Target: an SH3 domain-containing protein from Oscillatoriales, possibly a single domain of it.

Target sequence: MPQPKIYPHIIPAILAAYTILSSAALANQPPPPDAKGRFYNIDWPTWRVVDRDPRGLNCRRGPGINHSIVTRLRLMTLLTPVTPRRLEVDKDGDPWMEVRLSNGGSCFISANTWYVMPSWEEQGRR

Starting nanobody, numbered sequentially along the chain: QVQLVESGGGLVQVGGSLRLSCVVSGSVTGFLLMGWYRQAPGKRREMVADIYRNGLTMYAGSVKGRFTISRDNAKKTSYLQMNNVKPEDTGVYYCRLFYLGDYWGQGTQVTVSS

Folding the sequences together gives this model.
């Protein structure tokens, strides 16, 4: 770890730089959910299915349960949001994120901590 | 202010056991994910184990069957039980908490010796 340069007049700035560097180091921090577990910010490269439903997590053609199911995603599947990241809000105000499928298609999942969590694990070869 | 304090690191012989603890302090009313990560010198930090609010656990393939993660929500604590340790388990172990943000401890050294 290289020694940081110490500037005499920036001791508060060193703490602020640690706070800013903590914020900048925490720029690799996944976006937080709201108190109801909803993710209205999905700016994170990798997500993981955490839905314990043995039938899998429904992934749909559009945002909301009123859209047809494209596929079901198994527990622990790593997901990549489409590029650019697409978050849609359904008629109940709940967020849905569009994710890539291995076959080249895409579909929407509920962006909620009950179903999906951000992951530090990289998809594919890094 | 949320702080994570690891304990239980140290020197352990190959084939031995060690238990790491991580206590969360501060105003935290829910833990979506608690986890343990490790970093050996010159390597990237890697996931060791995660435990989710819903009780789901996940392990790296290299530790599955040897390590066990658990959590005690009342004590705001996660544990990593490390059994049958190997030289490749040597590294700095970091506690992780995901709760309205992502938080990391300062790390605790685990050294496996023969």
């Amino acid at each position: 770890m290289p020694q940081p340069k110490i500037y005499p007049h920036i001791i508060p700035a060193i703490l602020a730089a640690y706070t800013i560097l903590s914020s900048a180091a925490l720029a690799n921090q996944p976006p937080p959910p709201d108190a109801k577990g909803r993710f209205y910010n999905i700016d994170w490269p990798t997500w993981r299915v955490v839905d314990r439903d043995p039938r899998g997590l429904n992934c749909r053609r559009g945002p909301g349960i009123n859209h047809s199911i494209v596929t079901r995603l198994r527990l622990m599947t790593l997901l990549t949001p489409v590029t650019p990241r697409r978050l849609e809000v359904d008629k109940d105000g709940d967020p849905w994120m569009e994710v890539r499928l291995s076959n080249g298609g895409s579909c929407f999942i509920s962006a909620n901590t009950w179903y999906v969590m951000p992951s530090w694990e990289e998809q594919g070869r890094r | 202010q949320v702080q994570l304090v690891e304990s239980g690191g140290g020197l352990v012989q190959v084939g031995g056991s060690l238990r790491l603890s991580c206590v969360v302090s501060g105003s935290v009313t829910g833990f979506l994910l608690m986890g343990w990560y490790r970093q050996a010198p010159g390597k990237r930090r890697e996931m060791v184990a995660d435990i989710y609010r819903n009780g789901l656990t996940m392990y790296a393939g290299s530790v599955k069957g040897r390590f066990t993660i658990s959590r005690d929500n009342a004590k705001k604590t996660s544990y990593l039980q490390m059994n049958n340790v190997k030289p490749e388990d040597t590294g700095v172990y970091y506690c992780r908490l995901f709760y309205l943000g992502d938080y990391w401890g300062q790390g605790t050294q685990v050294t496996v010796s023969s």

All structures and effects below come from computer prediction, and none is measured.

## Variant 1: M58Y

In the binder's CDR2, M58 rests against target R48 and M76. What does M58Y do?

Result: Computed binding goes up, and this variant becomes the reference. Y58 keeps the same partners, and its ring may offer them a broader surface than methionine does.

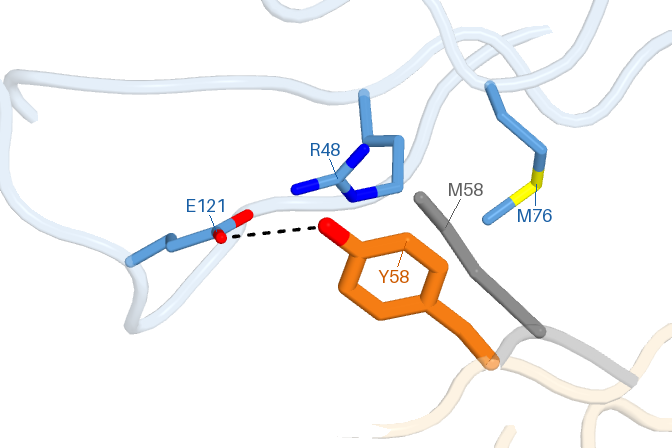
M58Y beside target R48, M76 and E121, with the old side chain gray, the new one orange and target residues blue. Each close-up shows one of several predicted models, with close polar atoms joined by dashes; some don't hold up in repeat predictions, and the text doesn't count them.

## Variant 2: D102Y

Binder D102, in CDR3, contacts target Q29, P30 and W120. How does the bulkier, uncharged D102Y compare with the reference?

Result: It ranks far worse, and D102 stays. The prediction cannot place the binder reliably, so the new contacts are unknown. The ring may be too large for this spot.

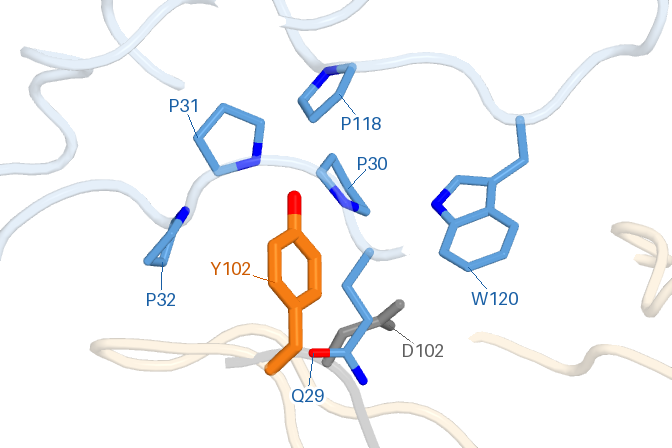
D102Y with target Q29, P30, P31, P32, P118 and W120.

## Variant 3: D102P

Proline is much closer to aspartate in size. How does D102P fare against the same target residues, Q29, P30 and W120?

Result: Predicted binding is greatly reduced, with no dependable binding mode. Bulk alone cannot explain both replacements. Each removes the carboxylate, which may matter here, and proline could also distort the loop.

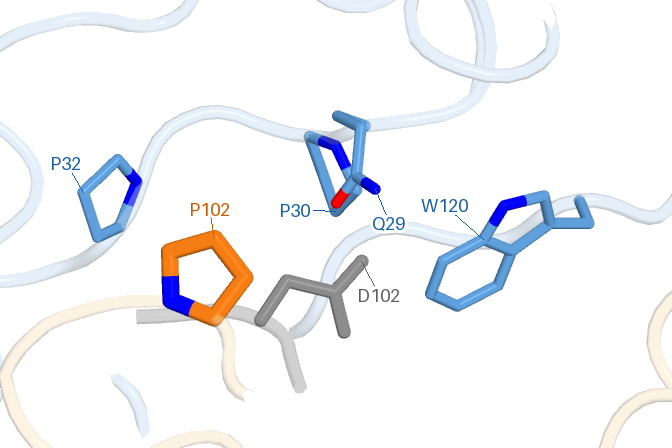
D102P with target Q29, P30, P32 and W120.

## Variant 4: L100I

Binder L100, also in CDR3, lies against target P33. What follows from L100I, which only moves the side chain's branch point?

Result: The predicted effect is negative. I100 only grazes target P32 and P33. Branching next to the backbone probably suits this surface less well than leucine's shape.

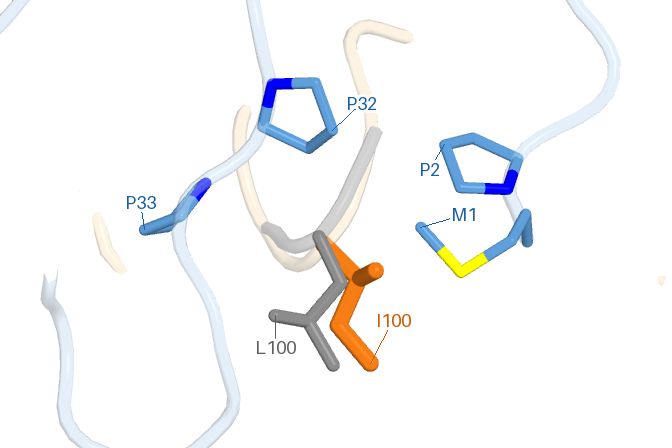
L100I near target M1, P2, P32 and P33, with the old binder laid onto the new pose.

## Variant 5: L32R

In CDR1, binder L32 touches target P33, T113 and M117. What happens with the long, positively charged side chain of L32R?

Result: The variant is a poorer predicted binder. R32 retains those contacts and adds hydrogen bonds to target T113 and the backbone of D34 and A35. These may not repay the cost of partly burying a charge.

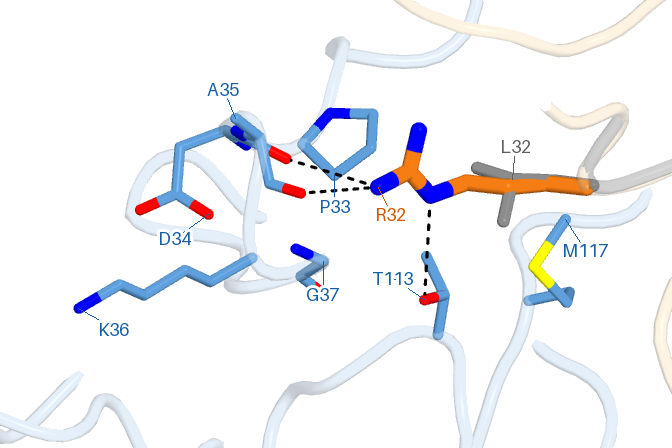
L32R with target P33, D34, A35, K36, G37, T113 and M117.

## Variant 6: Y58Q

The reference's Y58 sits against target R48 and M76. How does Y58Q, which trades the ring for an amide, rank?

Result: It ranks worse. Q58 keeps both contacts and hydrogen-bonds to target R48 and E121. The added bonds do not account for the drop, though the loss of ring surface might contribute.

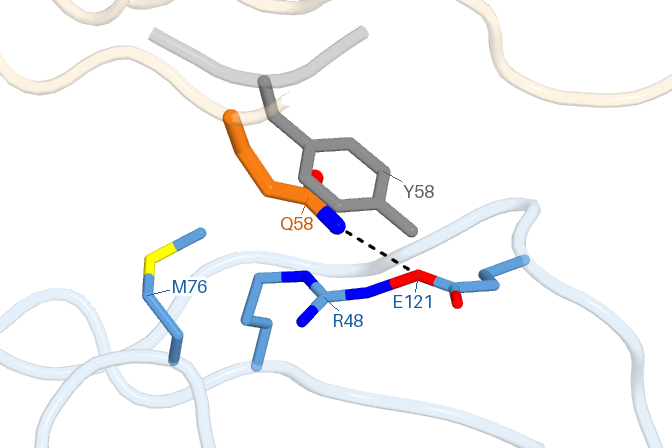
Y58Q with target R48, M76 and E121.

## Variant 7: F98L

Binder F98, in CDR3, nestles among target P30, P33, F39, M117 and P118. What is the effect of F98L, smaller but still hydrophobic?

Result: Computed binding goes down sharply, and the modelled complex becomes uncertain. Prolines and aromatic side chains stack well against a flat ring, and leucine probably cannot span this patch.

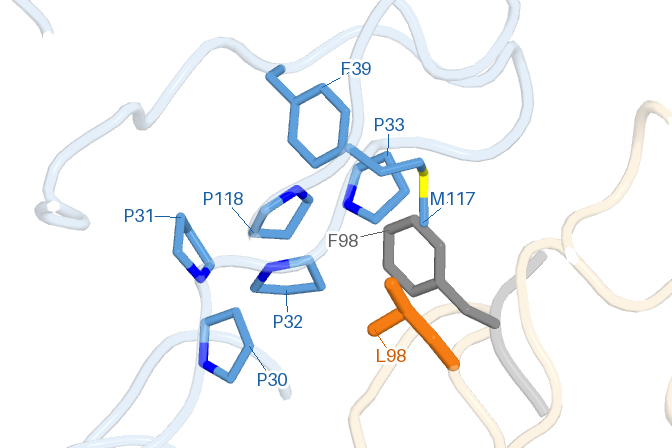
F98L with target P30, P31, P32, P33, F39, M117 and P118.

## Variant 8: L33F

Binder L33, in CDR1, makes only faint contact with target M117. What does the larger side chain of L33F bring?

Result: The predicted effect is strongly negative, and L33 stays. No trustworthy arrangement of the two chains emerges, so the contacts cannot explain why.

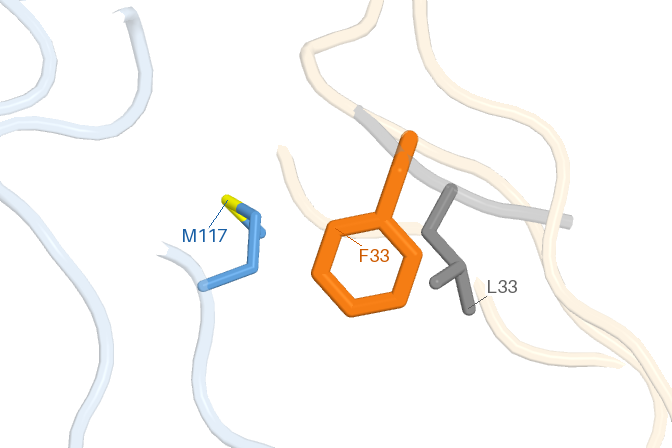
L33F with target M117.

## Variant 9: L56V

In CDR2, binder L56 lies against target V50, R52 and L75. Does shortening it with L56V matter?

Result: Predicted binding is essentially unchanged, and the reference keeps L56. V56 still meets target R52 and L75, and touches M76 in place of V50. This patch seems to accept either aliphatic side chain.

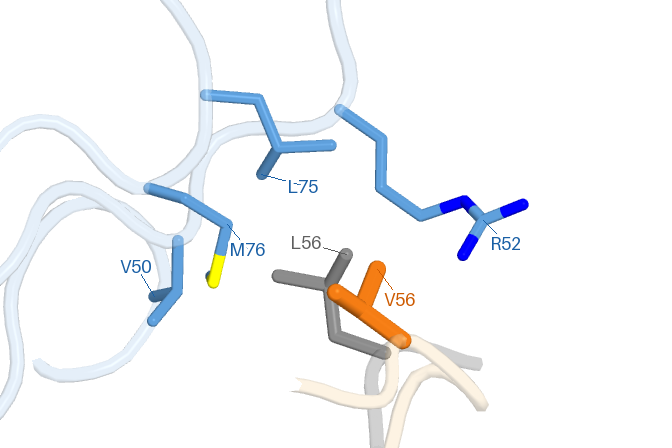
L56V with target V50, R52, L75 and M76.

## Variant 10: L100Y

Binder L100 has target P33 as its partner. How does the longer reach of L100Y affect the ranking?

Result: The variant ranks worse. Y100 contacts target P33, D34 and A35 and hydrogen-bonds to the A35 backbone, while binder F98 gains target P32. These gains leave the decline unexplained, but neither isoleucine nor tyrosine matches leucine here.

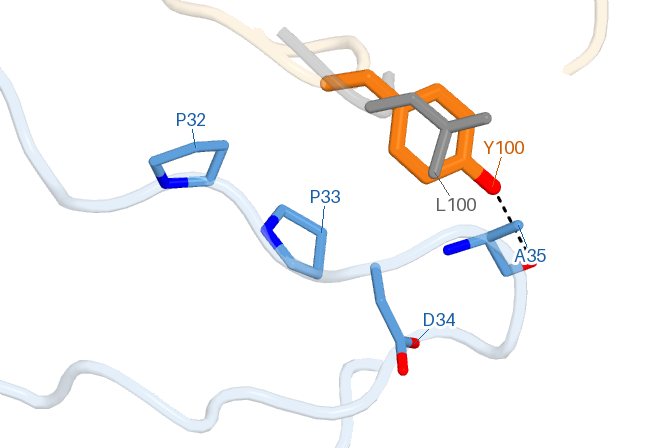
L100Y with target P32, P33, D34 and A35.

## Variant 11: Y58D

Binder Y58 touches target M76 and the positively charged R48. What comes of placing an acid there with Y58D?

Result: Computed binding holds about level, and Y58 is retained. The binder shifts, and D58 forms a salt bridge with target R48 while still touching M76. It also approaches target E121, whose like charge may offset the attraction.

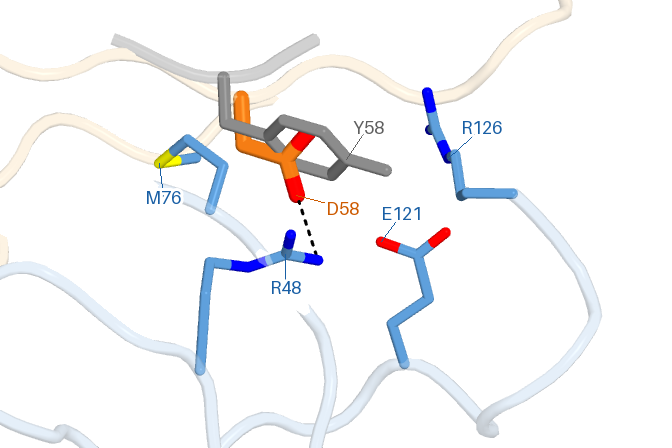
Y58D with target R48, M76, E121 and R126.

## Variant 12: L32Y

Binder L32 meets target P33, T113 and M117. How does L32Y, with an uncharged ring and a hydroxyl, perform?

Result: Predicted binding is improved, and the new reference carries M58Y + L32Y. Y32 keeps the old partners, adds target G37, and hydrogen-bonds to the backbone of D34, A35 and G37. Binder N54, F98 and L100 also gain contact with target W114, P32 and D34, respectively. Tyrosine probably succeeds by reaching the loop backbone, as arginine does, without bringing a charge.

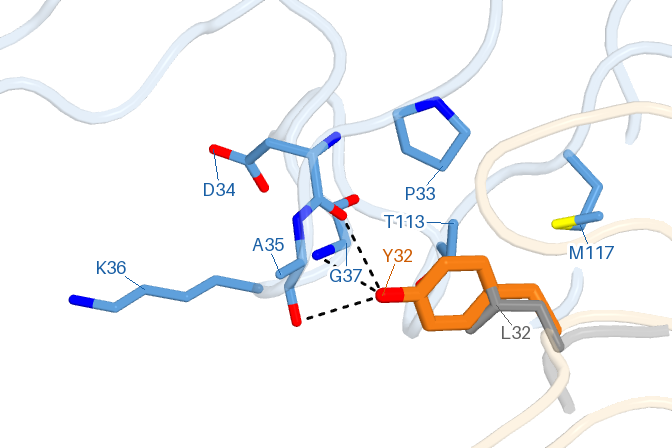
L32Y with target P33, D34, A35, K36, G37, T113 and M117.

## Variant 13: Y99L

Binder Y99, in CDR3, only brushes target P33. What does Y99L change?

Result: Computed binding goes down. L99 is just as marginal a contact, but binder D102 loses its contact with target Q29. The tyrosine may act indirectly, by supporting the binder's loop shape.

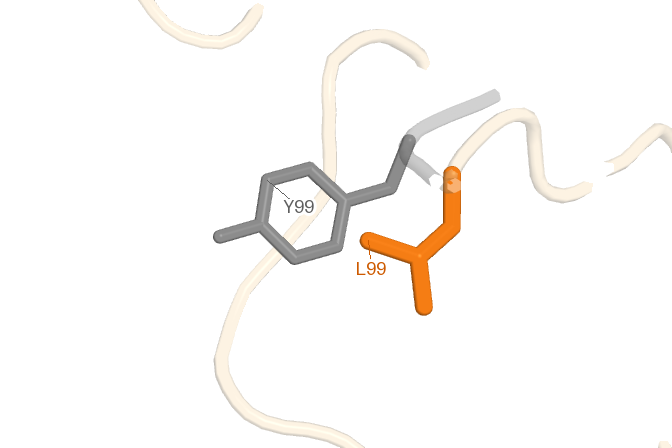
Y99L, with no target residue close enough to be drawn.

## Variant 14: Y58E

In the current reference, Y58 touches target R48 and M76 and hydrogen-bonds to R48. How does Y58E, an acid longer than aspartate, compare?

Result: It is a poorer predicted binder. E58 keeps both partners and forms a salt bridge with target R48, but sits near E121. Repulsion may again counter the bridge, although the contacts do not show why aspartate is better tolerated.

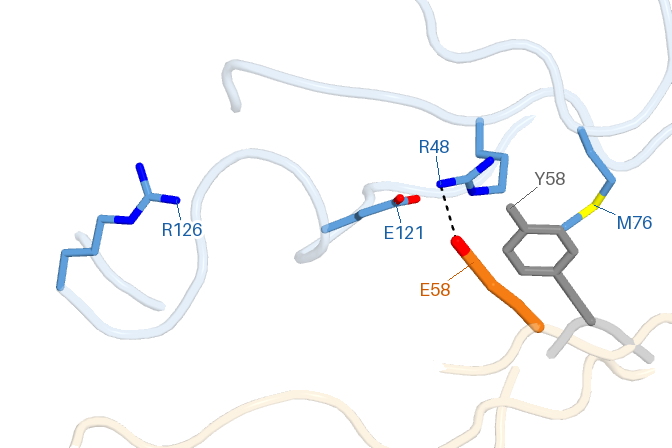
Y58E with target R48, M76, E121 and R126.

## Variant 15: Y52A

Binder Y52, in CDR2, covers target V50 and M117. What happens when Y52A trims it to a methyl group?

Result: The variant ranks far worse, and its position on the target is unresolved. Removing the ring likely leaves a gap over these hydrophobic residues.

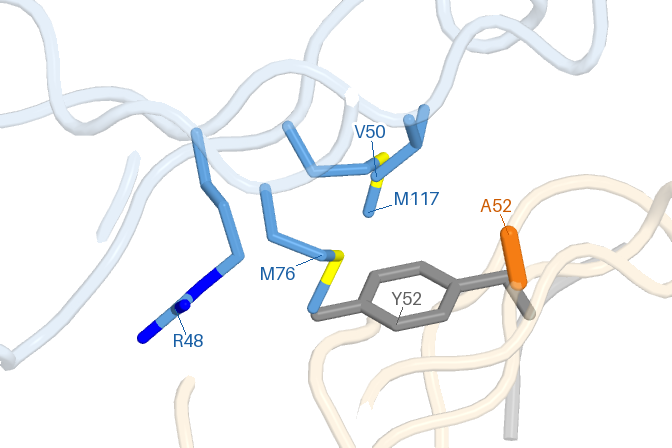
Y52A with target R48, V50, M76 and M117.

## Variant 16: Y99K

Binder Y99 has only its light contact with target P33. What is the effect of the flexible, charged replacement Y99K?

Result: Predicted binding is reduced. K99 also just skims target P33, and binder D102 gains a hydrogen bond to target W120. However, binder Y32 loses its bond to the target A35 backbone, and binder R53 loses its bond to target T113 and its contact with W114. These distant changes again suggest a supporting role for Y99.

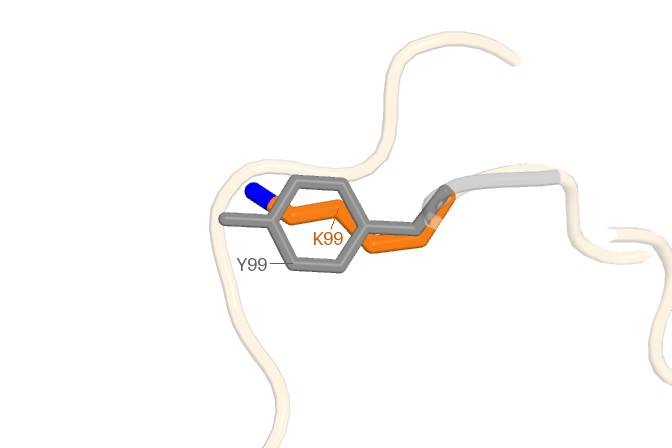
Y99K, with no target residue close enough to be drawn.

## Variant 17: L33Y

In the current reference, binder L33 rests on target M117. How does L33Y, an aromatic replacement bearing a hydroxyl, fare?

Result: Computed binding goes up greatly, and L33Y joins the reference. Y33 touches both M117 and W120 of the target. Meanwhile, binder Y32, Y37 and Y58 lose packing against target M117, W120 and R48, respectively.

Reaching W120 may help, but a ring alone is an inadequate explanation, given the outcome of L33F. The hydroxyl could matter, although no hydrogen bond from it is seen. So could Y32, which the phenylalanine variant lacks.

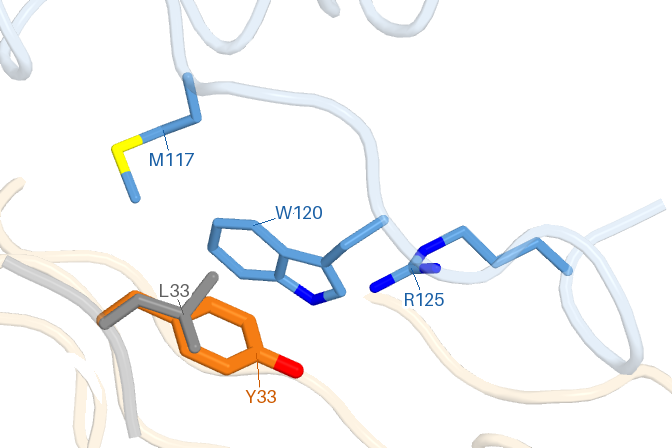
L33Y with target M117, W120 and R125.

## Variant 18: Y58M

Binder Y58 now lies against target M76 and R125. What does restoring the original residue with Y58M do?

Result: The ranking is about the same, and Y58 stays. M58 touches only target M76. Tyrosine's earlier advantage seems to depend on its surroundings, perhaps on the packing against target R48 that is now absent.

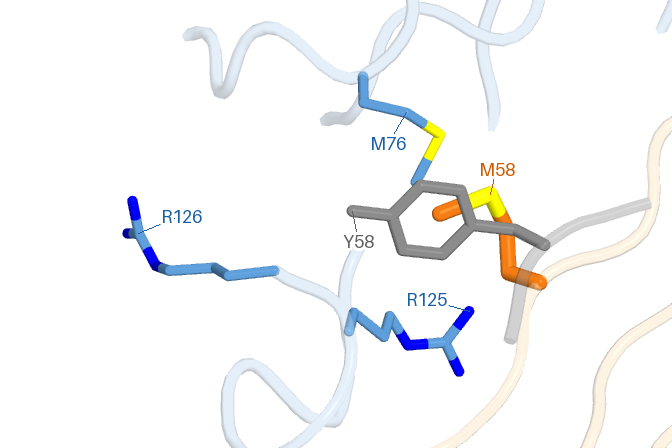
Y58M with target M76, R125 and R126.

## What the predictions favor

The best design overall is M58Y + L32Y + L33Y, a far better predicted binder than the start, with a confidently modelled interface.

Final sequence: QVQLVESGGGLVQVGGSLRLSCVVSGSVTGFYYMGWYRQAPGKRREMVADIYRNGLTYYAGSVKGRFTISRDNAKKTSYLQMNNVKPEDTGVYYCRLFYLGDYWGQGTQVTVSS

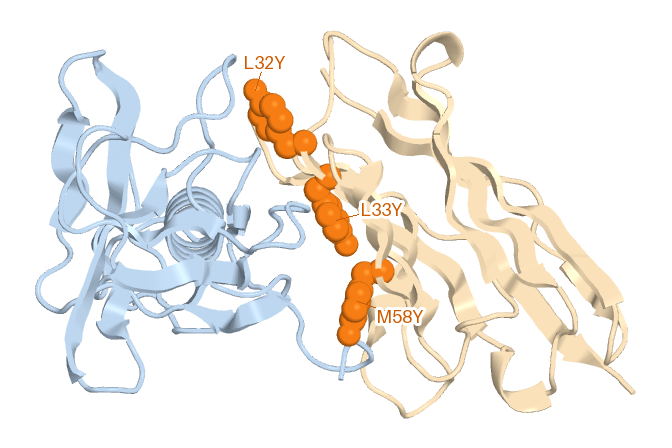
The final complex, with the target pale blue, the binder pale orange and side chains that differ from the start as orange spheres.

The predictions favor aromatic side chains over the target's prolines and hydrophobic patches. Binder F98 covers target P30, P33, F39, M117, P118 and W120, while binder Y52 covers target V50 and M117. Shrinking either is heavily penalized. Tyrosine is preferred at binder position 32, where it bonds to the target's D34–G37 loop backbone, and at 33, where it meets target M117 and W120.

In CDR3, the predictions also favor keeping D102, L100 and Y99, even though Y99 makes little direct contact. Binder position 56 accepts leucine or valine, and 58 ultimately accepts tyrosine or methionine. Other modelled contacts remain untested by replacement, including hydrogen bonds from binder R53 and N54 to target T113 and W114, respectively, and a salt bridge between binder D50 and target R125.

The predictions argue against arginine at binder position 32 and glutamine or glutamate at 58, and phenylalanine at 33 ranks poorly in the one setting tried. Extra hydrogen bonds or a salt bridge do not by themselves ensure better predicted binding to this target.